# Swaps in a minibinder against a carboxymuconolactone decarboxylase-like protein

The target is a carboxymuconolactone decarboxylase-like domain-containing protein from Pseudomonadota.

Target sequence: MTSHNIHPQKHLPDAIHYLQQVHQYIEQSTLIERSLYHLVLLRASQINQCAFCVKMHIAEALADGETQTRLDRLIVWQHCSDFSVQEKAAFAWVEALTTLQVQTDYEPLRVELLQYFSEAQISALTLLIGMINLWNRIGIAQH

Starting binder: MSVPEKLVEVYQEARNSDDPEKRAAAARVEERHGIRGGIVPPSVFSRPSTIWLIAFDLRPYLDF

Modelled complex:
Amino acid sequence: MTSHNIHPQKHLPDAIHYLQQVHQYIEQSTLIERSLYHLVLLRASQINQCAFCVKMHIAEALADGETQTRLDRLIVWQHCSDFSVQEKAAFAWVEALTTLQVQTDYEPLRVELLQYFSEAQISALTLLIGMINLWNRIGIAQH
Amino acid sequence: MSVPEKLVEVYQEARNSDDPEKRAAAARVEERHGIRGGIVPPSVFSRPSTIWLIAFDLRPYLDF
Repeated sequence: MTSHNIHPQKHLPDAIHYLQQVHQYIEQSTLIERSLYHLVLLRASQINQCAFCVKMHIAEALADGETQTRLDRLIVWQHCSDFSVQEKAAFAWVEALTTLQVQTDYEPLRVELLQYFSEAQISALTLLIGMINLWNRIGIAQH
Repeated sequence: MSVPEKLVEVYQEARNSDDPEKRAAAARVEERHGIRGGIVPPSVFSRPSTIWLIAFDLRPYLDF
């Protein structure tokens, strides 16, 4: 029995290109610092268990100067001092928007984010989290 | 082999392949990242802003 890998980039290349352009717009806005940008992408990918995504976002983070120590401990970010309070506020947002638990109260999370980020920055962070969750699903579905 | 080095290898194989789907994938990478004549500047596939995007376009031909 052969594998039935289905690759949207082969069949809907223009749709994939539009998604890439939205992703690039968010990155190029610089509303999210580059270190945090990579860590957000990586953390969501870990939660969603997209192996391909994890490998790529580790490679991107390292190319941009992130340390292996922080990458190793991202999965336990709540329990270590390697990350700033600003980063932890963003990681909590990643957790909430990736797991989507019915009972989650998002207001305290927004209050915490507003201590460190502008509304424009939180909007960009929110779009980035949505975007990576989309990529995670596409990546998992292909293999 | 590093991820950027692997991406270069896979891109070049796809560009020169008899398989039209591989050539189309390579052509998309070329168009989206400004690669001309199959000549890859060493930095293009190692930029943090491009690794994911290039890897996604080449995903069918990557072994991870």

All structures and binding outcomes here are computer predictions, not measurements.

## Step 1: F56Y

What does F56Y, adding a hydroxyl in the binder's helix 4, do?

Prediction: The design ranks lower than the start. F56 packs against target Q9, I16, W135 and I138, with a backbone hydrogen bond to Q9. The variant cannot be placed reliably, but a hydroxyl may suit this largely nonpolar pocket poorly.

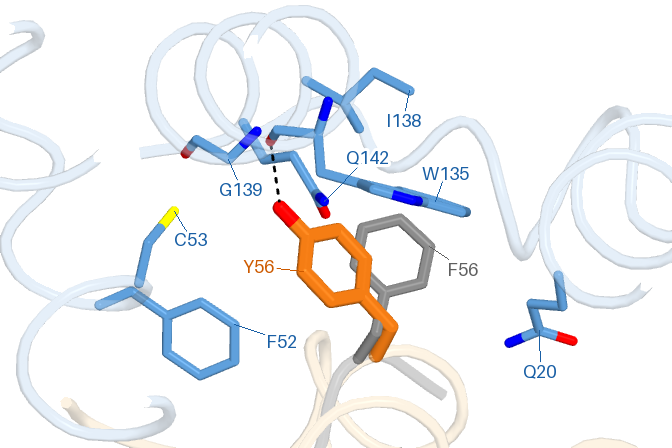
F56Y near target W135, I138 and Q142, with the old side chain gray, the new one orange and target residues blue. The close-ups each come from a single predicted structure, whose polar contacts are dashed; a bond that most other predictions lack is treated as absent in the text.

## Step 2: R32H/W52P/F56V

How does R32H/W52P/F56V, spanning helices 2 and 4, fare?

Prediction: It ranks far below the start, with no dependable pose. R32 hydrogen-bonds to target H17, Q20 and the P13 backbone, while W52 lies against target F52, C53, M56, H57 and W135. Both aromatic rings go and proline may distort the helix, so any of the swaps could contribute.

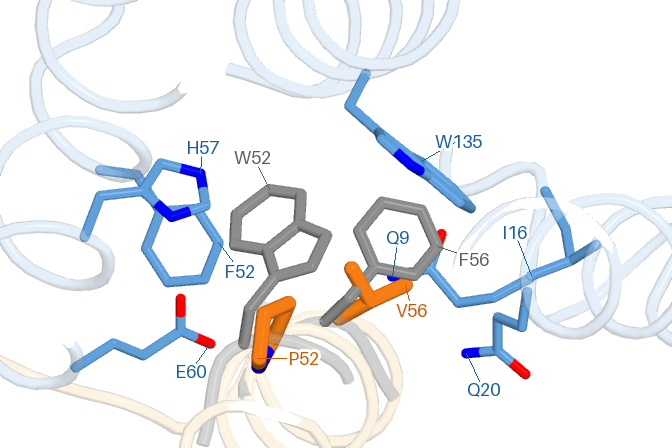
F56V and W52P, overlaid on the earlier pose, near target I16, H57 and W135.

## Step 3: R59E

What if R59E reverses a charge in helix 4?

Prediction: Predicted affinity decreases. R59 rests against target F52 and H143, and the shorter, negative glutamate may cover those rings less well, though its placement is uncertain.

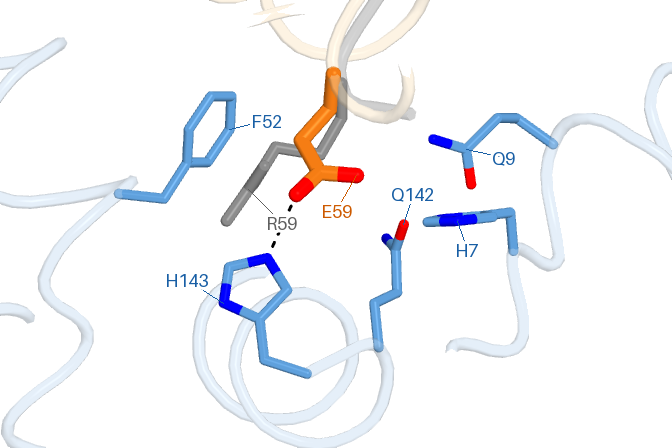
R59E beside target F52, Q142 and H143.

## Step 4: R28S/F56S/D57L

Where does R28S/F56S/D57L, in helices 2 and 4, rank?

Prediction: Far lower than the start. R28 hydrogen-bonds to the backbone of target Q9, and D57 to target Q20. No reliable pose emerges, but the swaps probably sacrifice those bonds and leave the pocket for F56 underfilled.

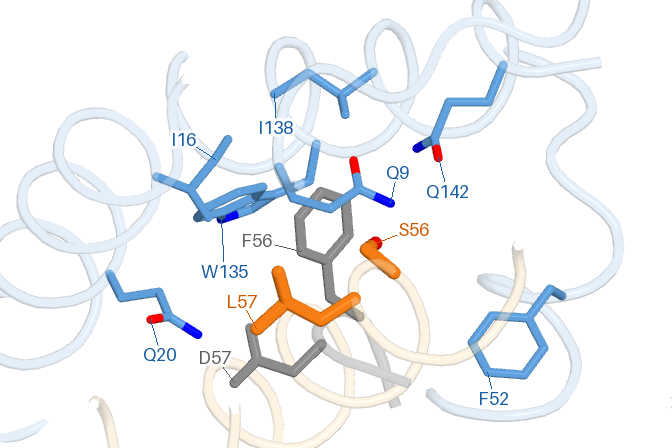
F56S and D57L near target Q9, Q20 and W135.

## Step 5: E21L/S49A/W52Y

What comes of E21L/S49A/W52Y?

Prediction: This is a much poorer predicted binder, and its pose is unresolved. E21, in helix 2, forms a salt bridge with target K10 that leucine cannot make. Loop residue S49 only grazes target E27, and Y52 brings a hydroxyl to a well-packed position. The effects cannot be separated.

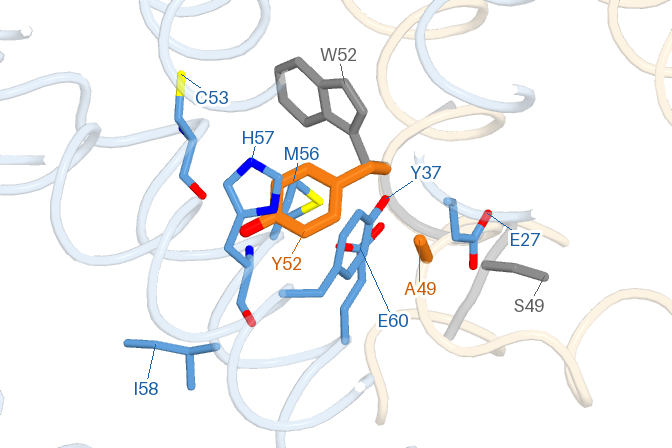
W52Y and S49A, overlaid on the earlier pose, near target E27, M56 and H57.

## Step 6: F56W/P60H/F64E

How does the binder respond to F56W/P60H/F64E?

Prediction: Predicted affinity decreases sharply. In the binder's tail, P60 meets target H7, Q9 and K10, and F64 covers target F52, K55 and M56. Tryptophan may crowd its pocket and glutamate may forfeit nonpolar packing, but there is no trustworthy pose to check.

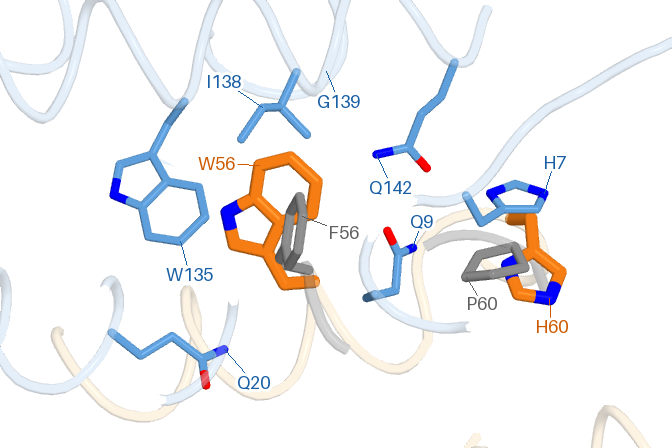
F56W and P60H near target H7, Q9 and W135.

## Step 7: F64Q

What about the tail swap F64Q alone?

Prediction: It ranks lower than the start. Although the pose is uncertain, polar glutamine is plausibly a poor substitute for a ring lying against target F52, M56 and the hydrocarbon stem of K55.

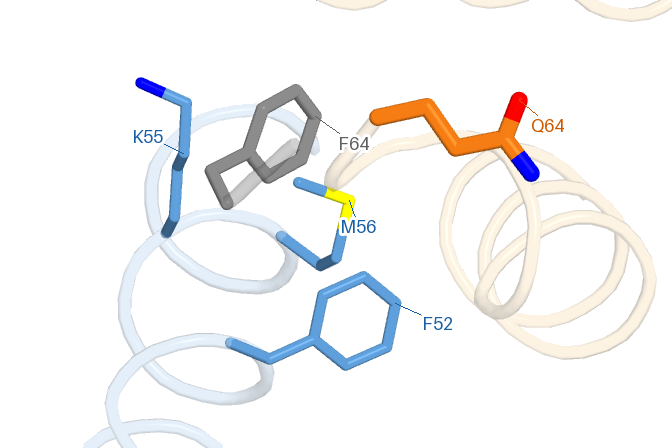
F64Q, overlaid on the earlier pose, beside target F52, K55 and M56.

## Step 8: R32L/P48F/P60E

What happens with R32L/P48F/P60E, which replaces an arginine and two loop prolines?

Prediction: The variant is a poorer predicted binder, with no settled placement. P48 originally sits against target A63 and D64. Proline restricts the backbone, so losing P48 and P60 may loosen their loops, though no swap is isolated here.

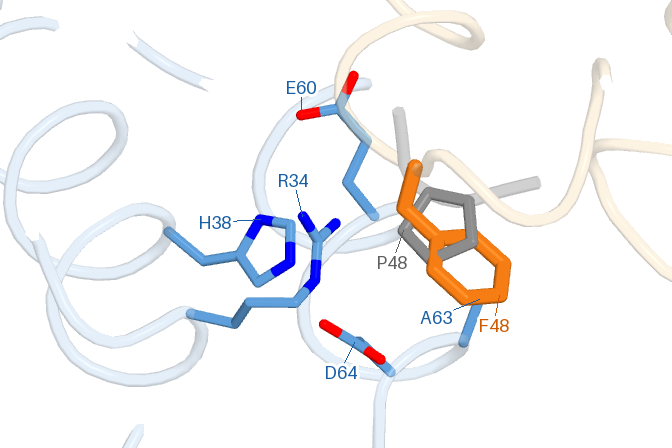
P48F near target R34, A63 and D64.

## Step 9: V3K

Does V3K, in helix 1, change the ranking?

Prediction: Yes, the design ranks lower. V3 touches target M56 and A59, a nonpolar patch that probably disfavors a long, charged side chain. Where the variant sits is unclear.

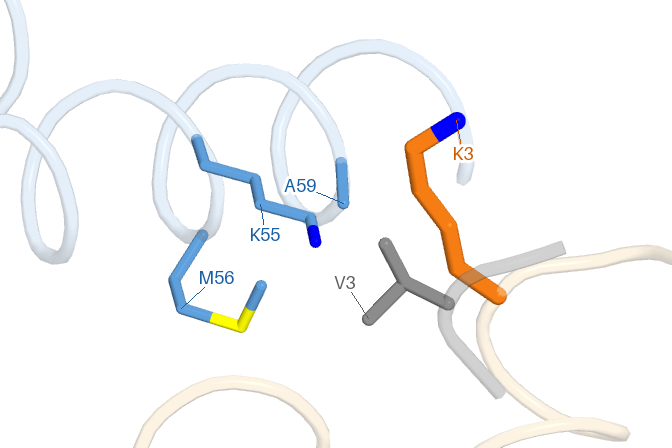
V3K beside target K55, M56 and A59.

## Step 10: S49N

What does S49N do in the loop before helix 4?

Prediction: Predicted affinity is about unchanged, and the start remains the best design so far. Asparagine reaches further than serine, packing against target E27 and Y37 and hydrogen-bonding to Y37, with a backbone bond to E60. Losses may offset this: binder P48 leaves target A63 and D64, and binder L62 leaves target F52.

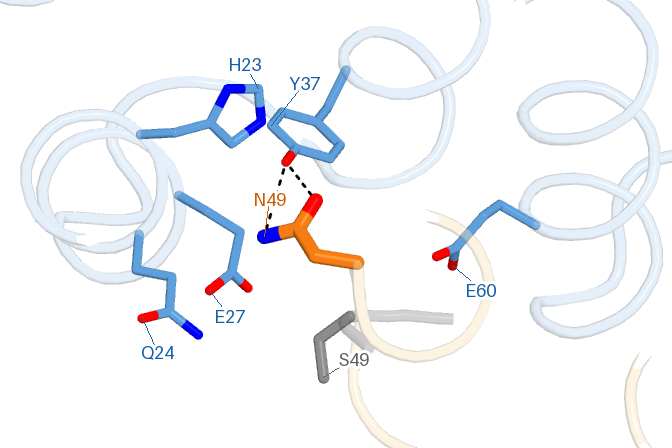
S49N near target E27, Y37 and E60.

## Step 11: R32L

How does R32L, in helix 2, fare by itself?

Prediction: Predicted affinity increases, making this the best design so far. Leucine gives up arginine's hydrogen bonds and packs against target H17, Q20 and Q24, suggesting that these polar residues also offer useful packing surface. Binder E31 and L53 gain contacts with target H17 and H23, respectively, and binder R59 hydrogen-bonds to the backbone of target G139. The loss in step 8 therefore probably involves the proline swaps.

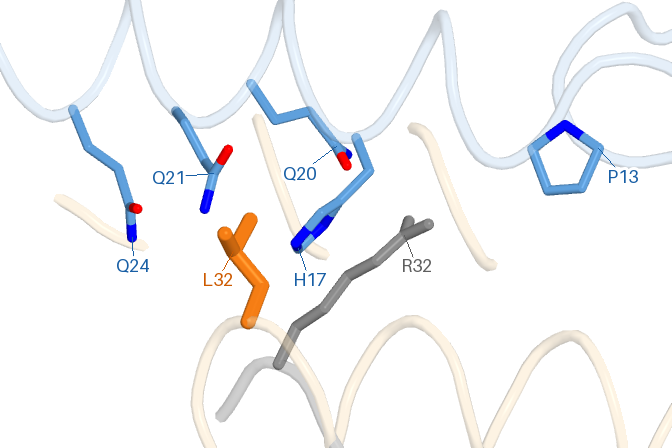
R32L beside target H17, Q20 and Q24.

## Step 12: F56Y

With R32L carried forward, what does F56Y do?

Prediction: It ranks lower than the best design so far. Tyrosine keeps phenylalanine's contacts and adds hydrogen bonds to target Q9 and Q142, but binder R28 loses its bond to the Q9 backbone. The new bonds may not repay that loss and the cost of taking a hydroxyl out of water.

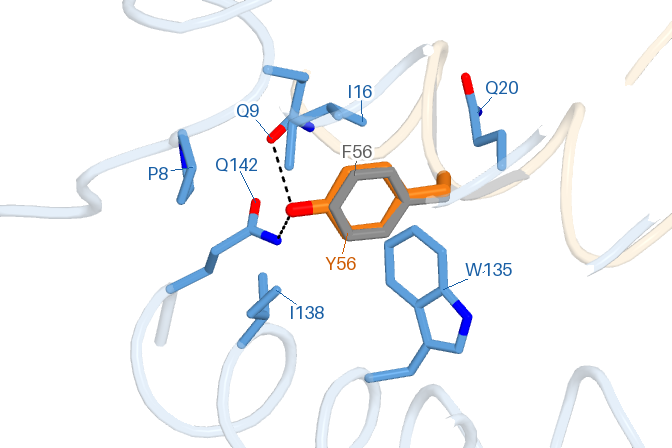
F56Y among target Q9, I16, W135 and Q142.

## Step 13: L53A/F56L/R59V

What if L53A/F56L/R59V shrinks three side chains of helix 4?

Prediction: Predicted affinity decreases steeply. In the best design so far, L53 lies along target Q20, H23 and Q24, F56 fills its pocket, and R59 hydrogen-bonds to target G139 and H143. The smaller residues probably leave gaps, although the variant has no convincing pose.

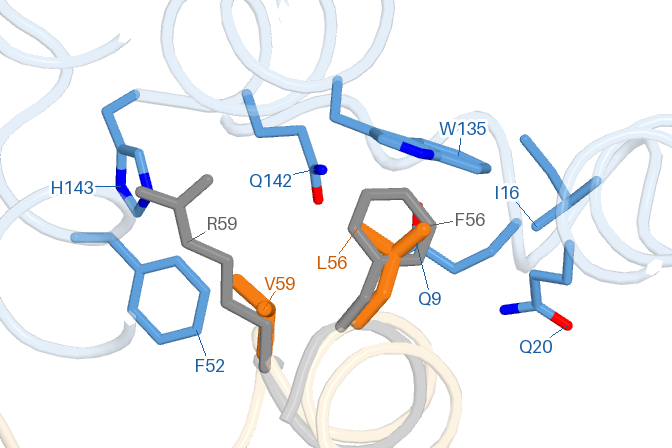
F56L and R59V near target I16, W135 and H143.

## Step 14: L32F/L53G/R59K

How does L32F/L53G/R59K compare?

Prediction: It is a poorer predicted binder. F32 keeps leucine's partners and adds target Q21, but G53 only brushes target Q20. K59 touches target F52 and Q142 without arginine's hydrogen bonds. These losses, and glycine's tendency to destabilize helices, may outweigh the added packing.

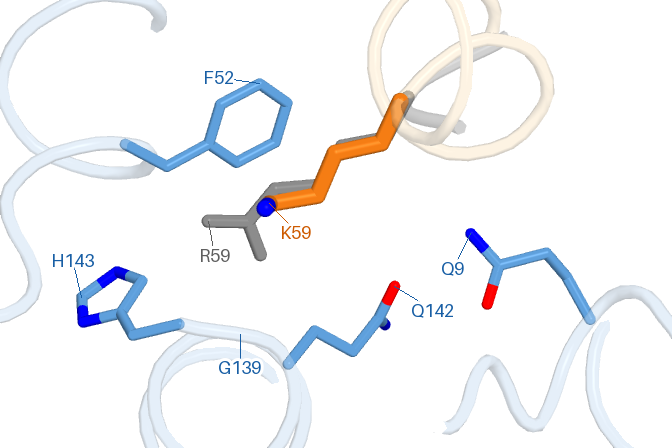
R59K near target F52, Q142 and H143.

## Step 15: L32R/S46K/W52F

What follows from L32R/S46K/W52F, across helices 2, 3 and 4?

Prediction: The design ranks higher, and all three swaps are carried forward. Binder F52 keeps tryptophan's packing with target C53, M56, H57 and W135, but not with target F52. Where S46 skims target A63, K46 makes a backbone hydrogen bond to target R34, and binder P48 shifts onto target E27, R34 and Y37. R32 again bonds to target P13 and Q20. Since that reverses the favorable swap of step 11, the gain probably comes from S46K, W52F or both.

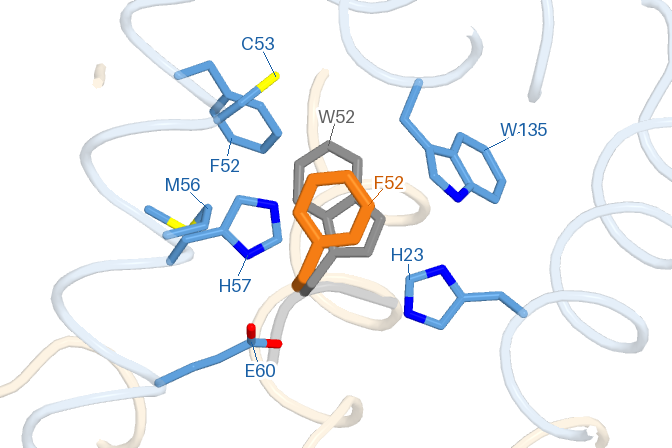
W52F among target C53, M56, H57 and W135.

## Step 16: E21D/R32L/T50A

What is the effect of E21D/R32L/T50A, in helices 2 and 4?

Prediction: Predicted affinity increases greatly, and the swaps are kept. D21 preserves the salt bridge with target K10, and L32 again trades hydrogen bonds for packing against target H17, Q20 and Q24. Like threonine, A50 hardly meets target E60, though alanine generally suits a helix better. Step 11 suggests that leucine contributes, but the contacts do not explain the size of the gain.

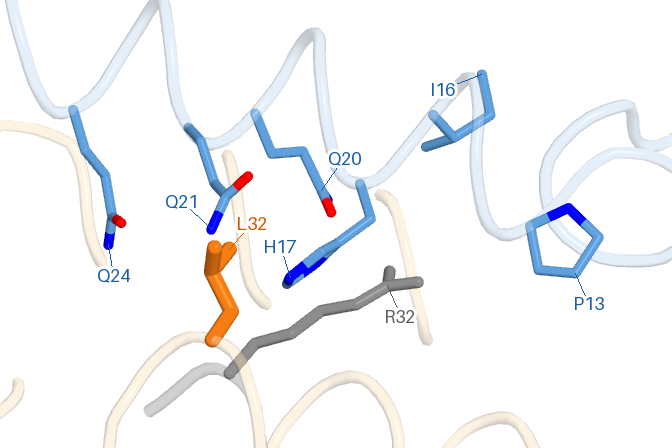
R32L near target H17, Q20, Q21 and Q24.

## The best design: E21D/R32L/S46K/T50A/W52F

The design from step 16 is the best overall and a far better predicted binder than the start.

Final binder: MSVPEKLVEVYQEARNSDDPDKRAAAARVEELHGIRGGIVPPSVFKRPSAIFLIAFDLRPYLDF

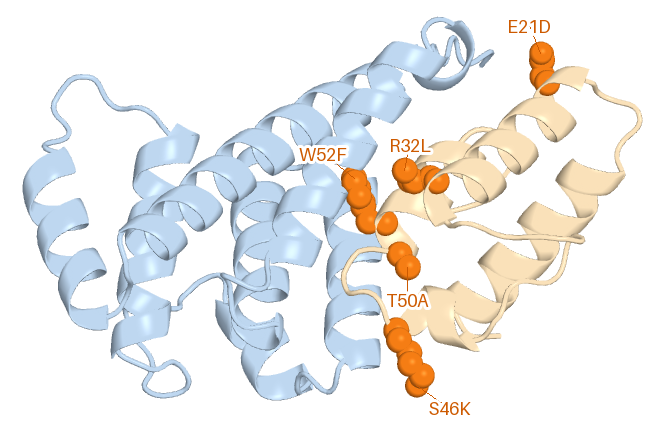
The final complex, with the target pale blue, the binder pale orange and side chains that differ from the start as orange spheres.

## What does this target want from a binder?

The predictions favor an interface centered on binder helix 4. Phenylalanine at 56 suits the pocket of target Q9, I16, W135 and I138, and outranks tyrosine in both direct comparisons. Position 52 carries an aromatic ring, phenylalanine in the best design, against target M56, H57 and W135. Arginine is favored at 59 and leucine at 53, although 53 is only changed alongside other positions.

Around this core, the predictions favor nonpolar side chains: leucine at 32, valine at 3 and phenylalanine at 64. The best design also has an acid at 21 facing target K10, along with binder K46, P48, A50, D57 and P60, none tested alone.

They disfavor a positive charge at 3, a negative one at 59, a polar residue at 64, and combinations that strip helix 4 of its large side chains or replace both loop prolines. Extra hydrogen bonds alone are no assurance of higher predicted affinity.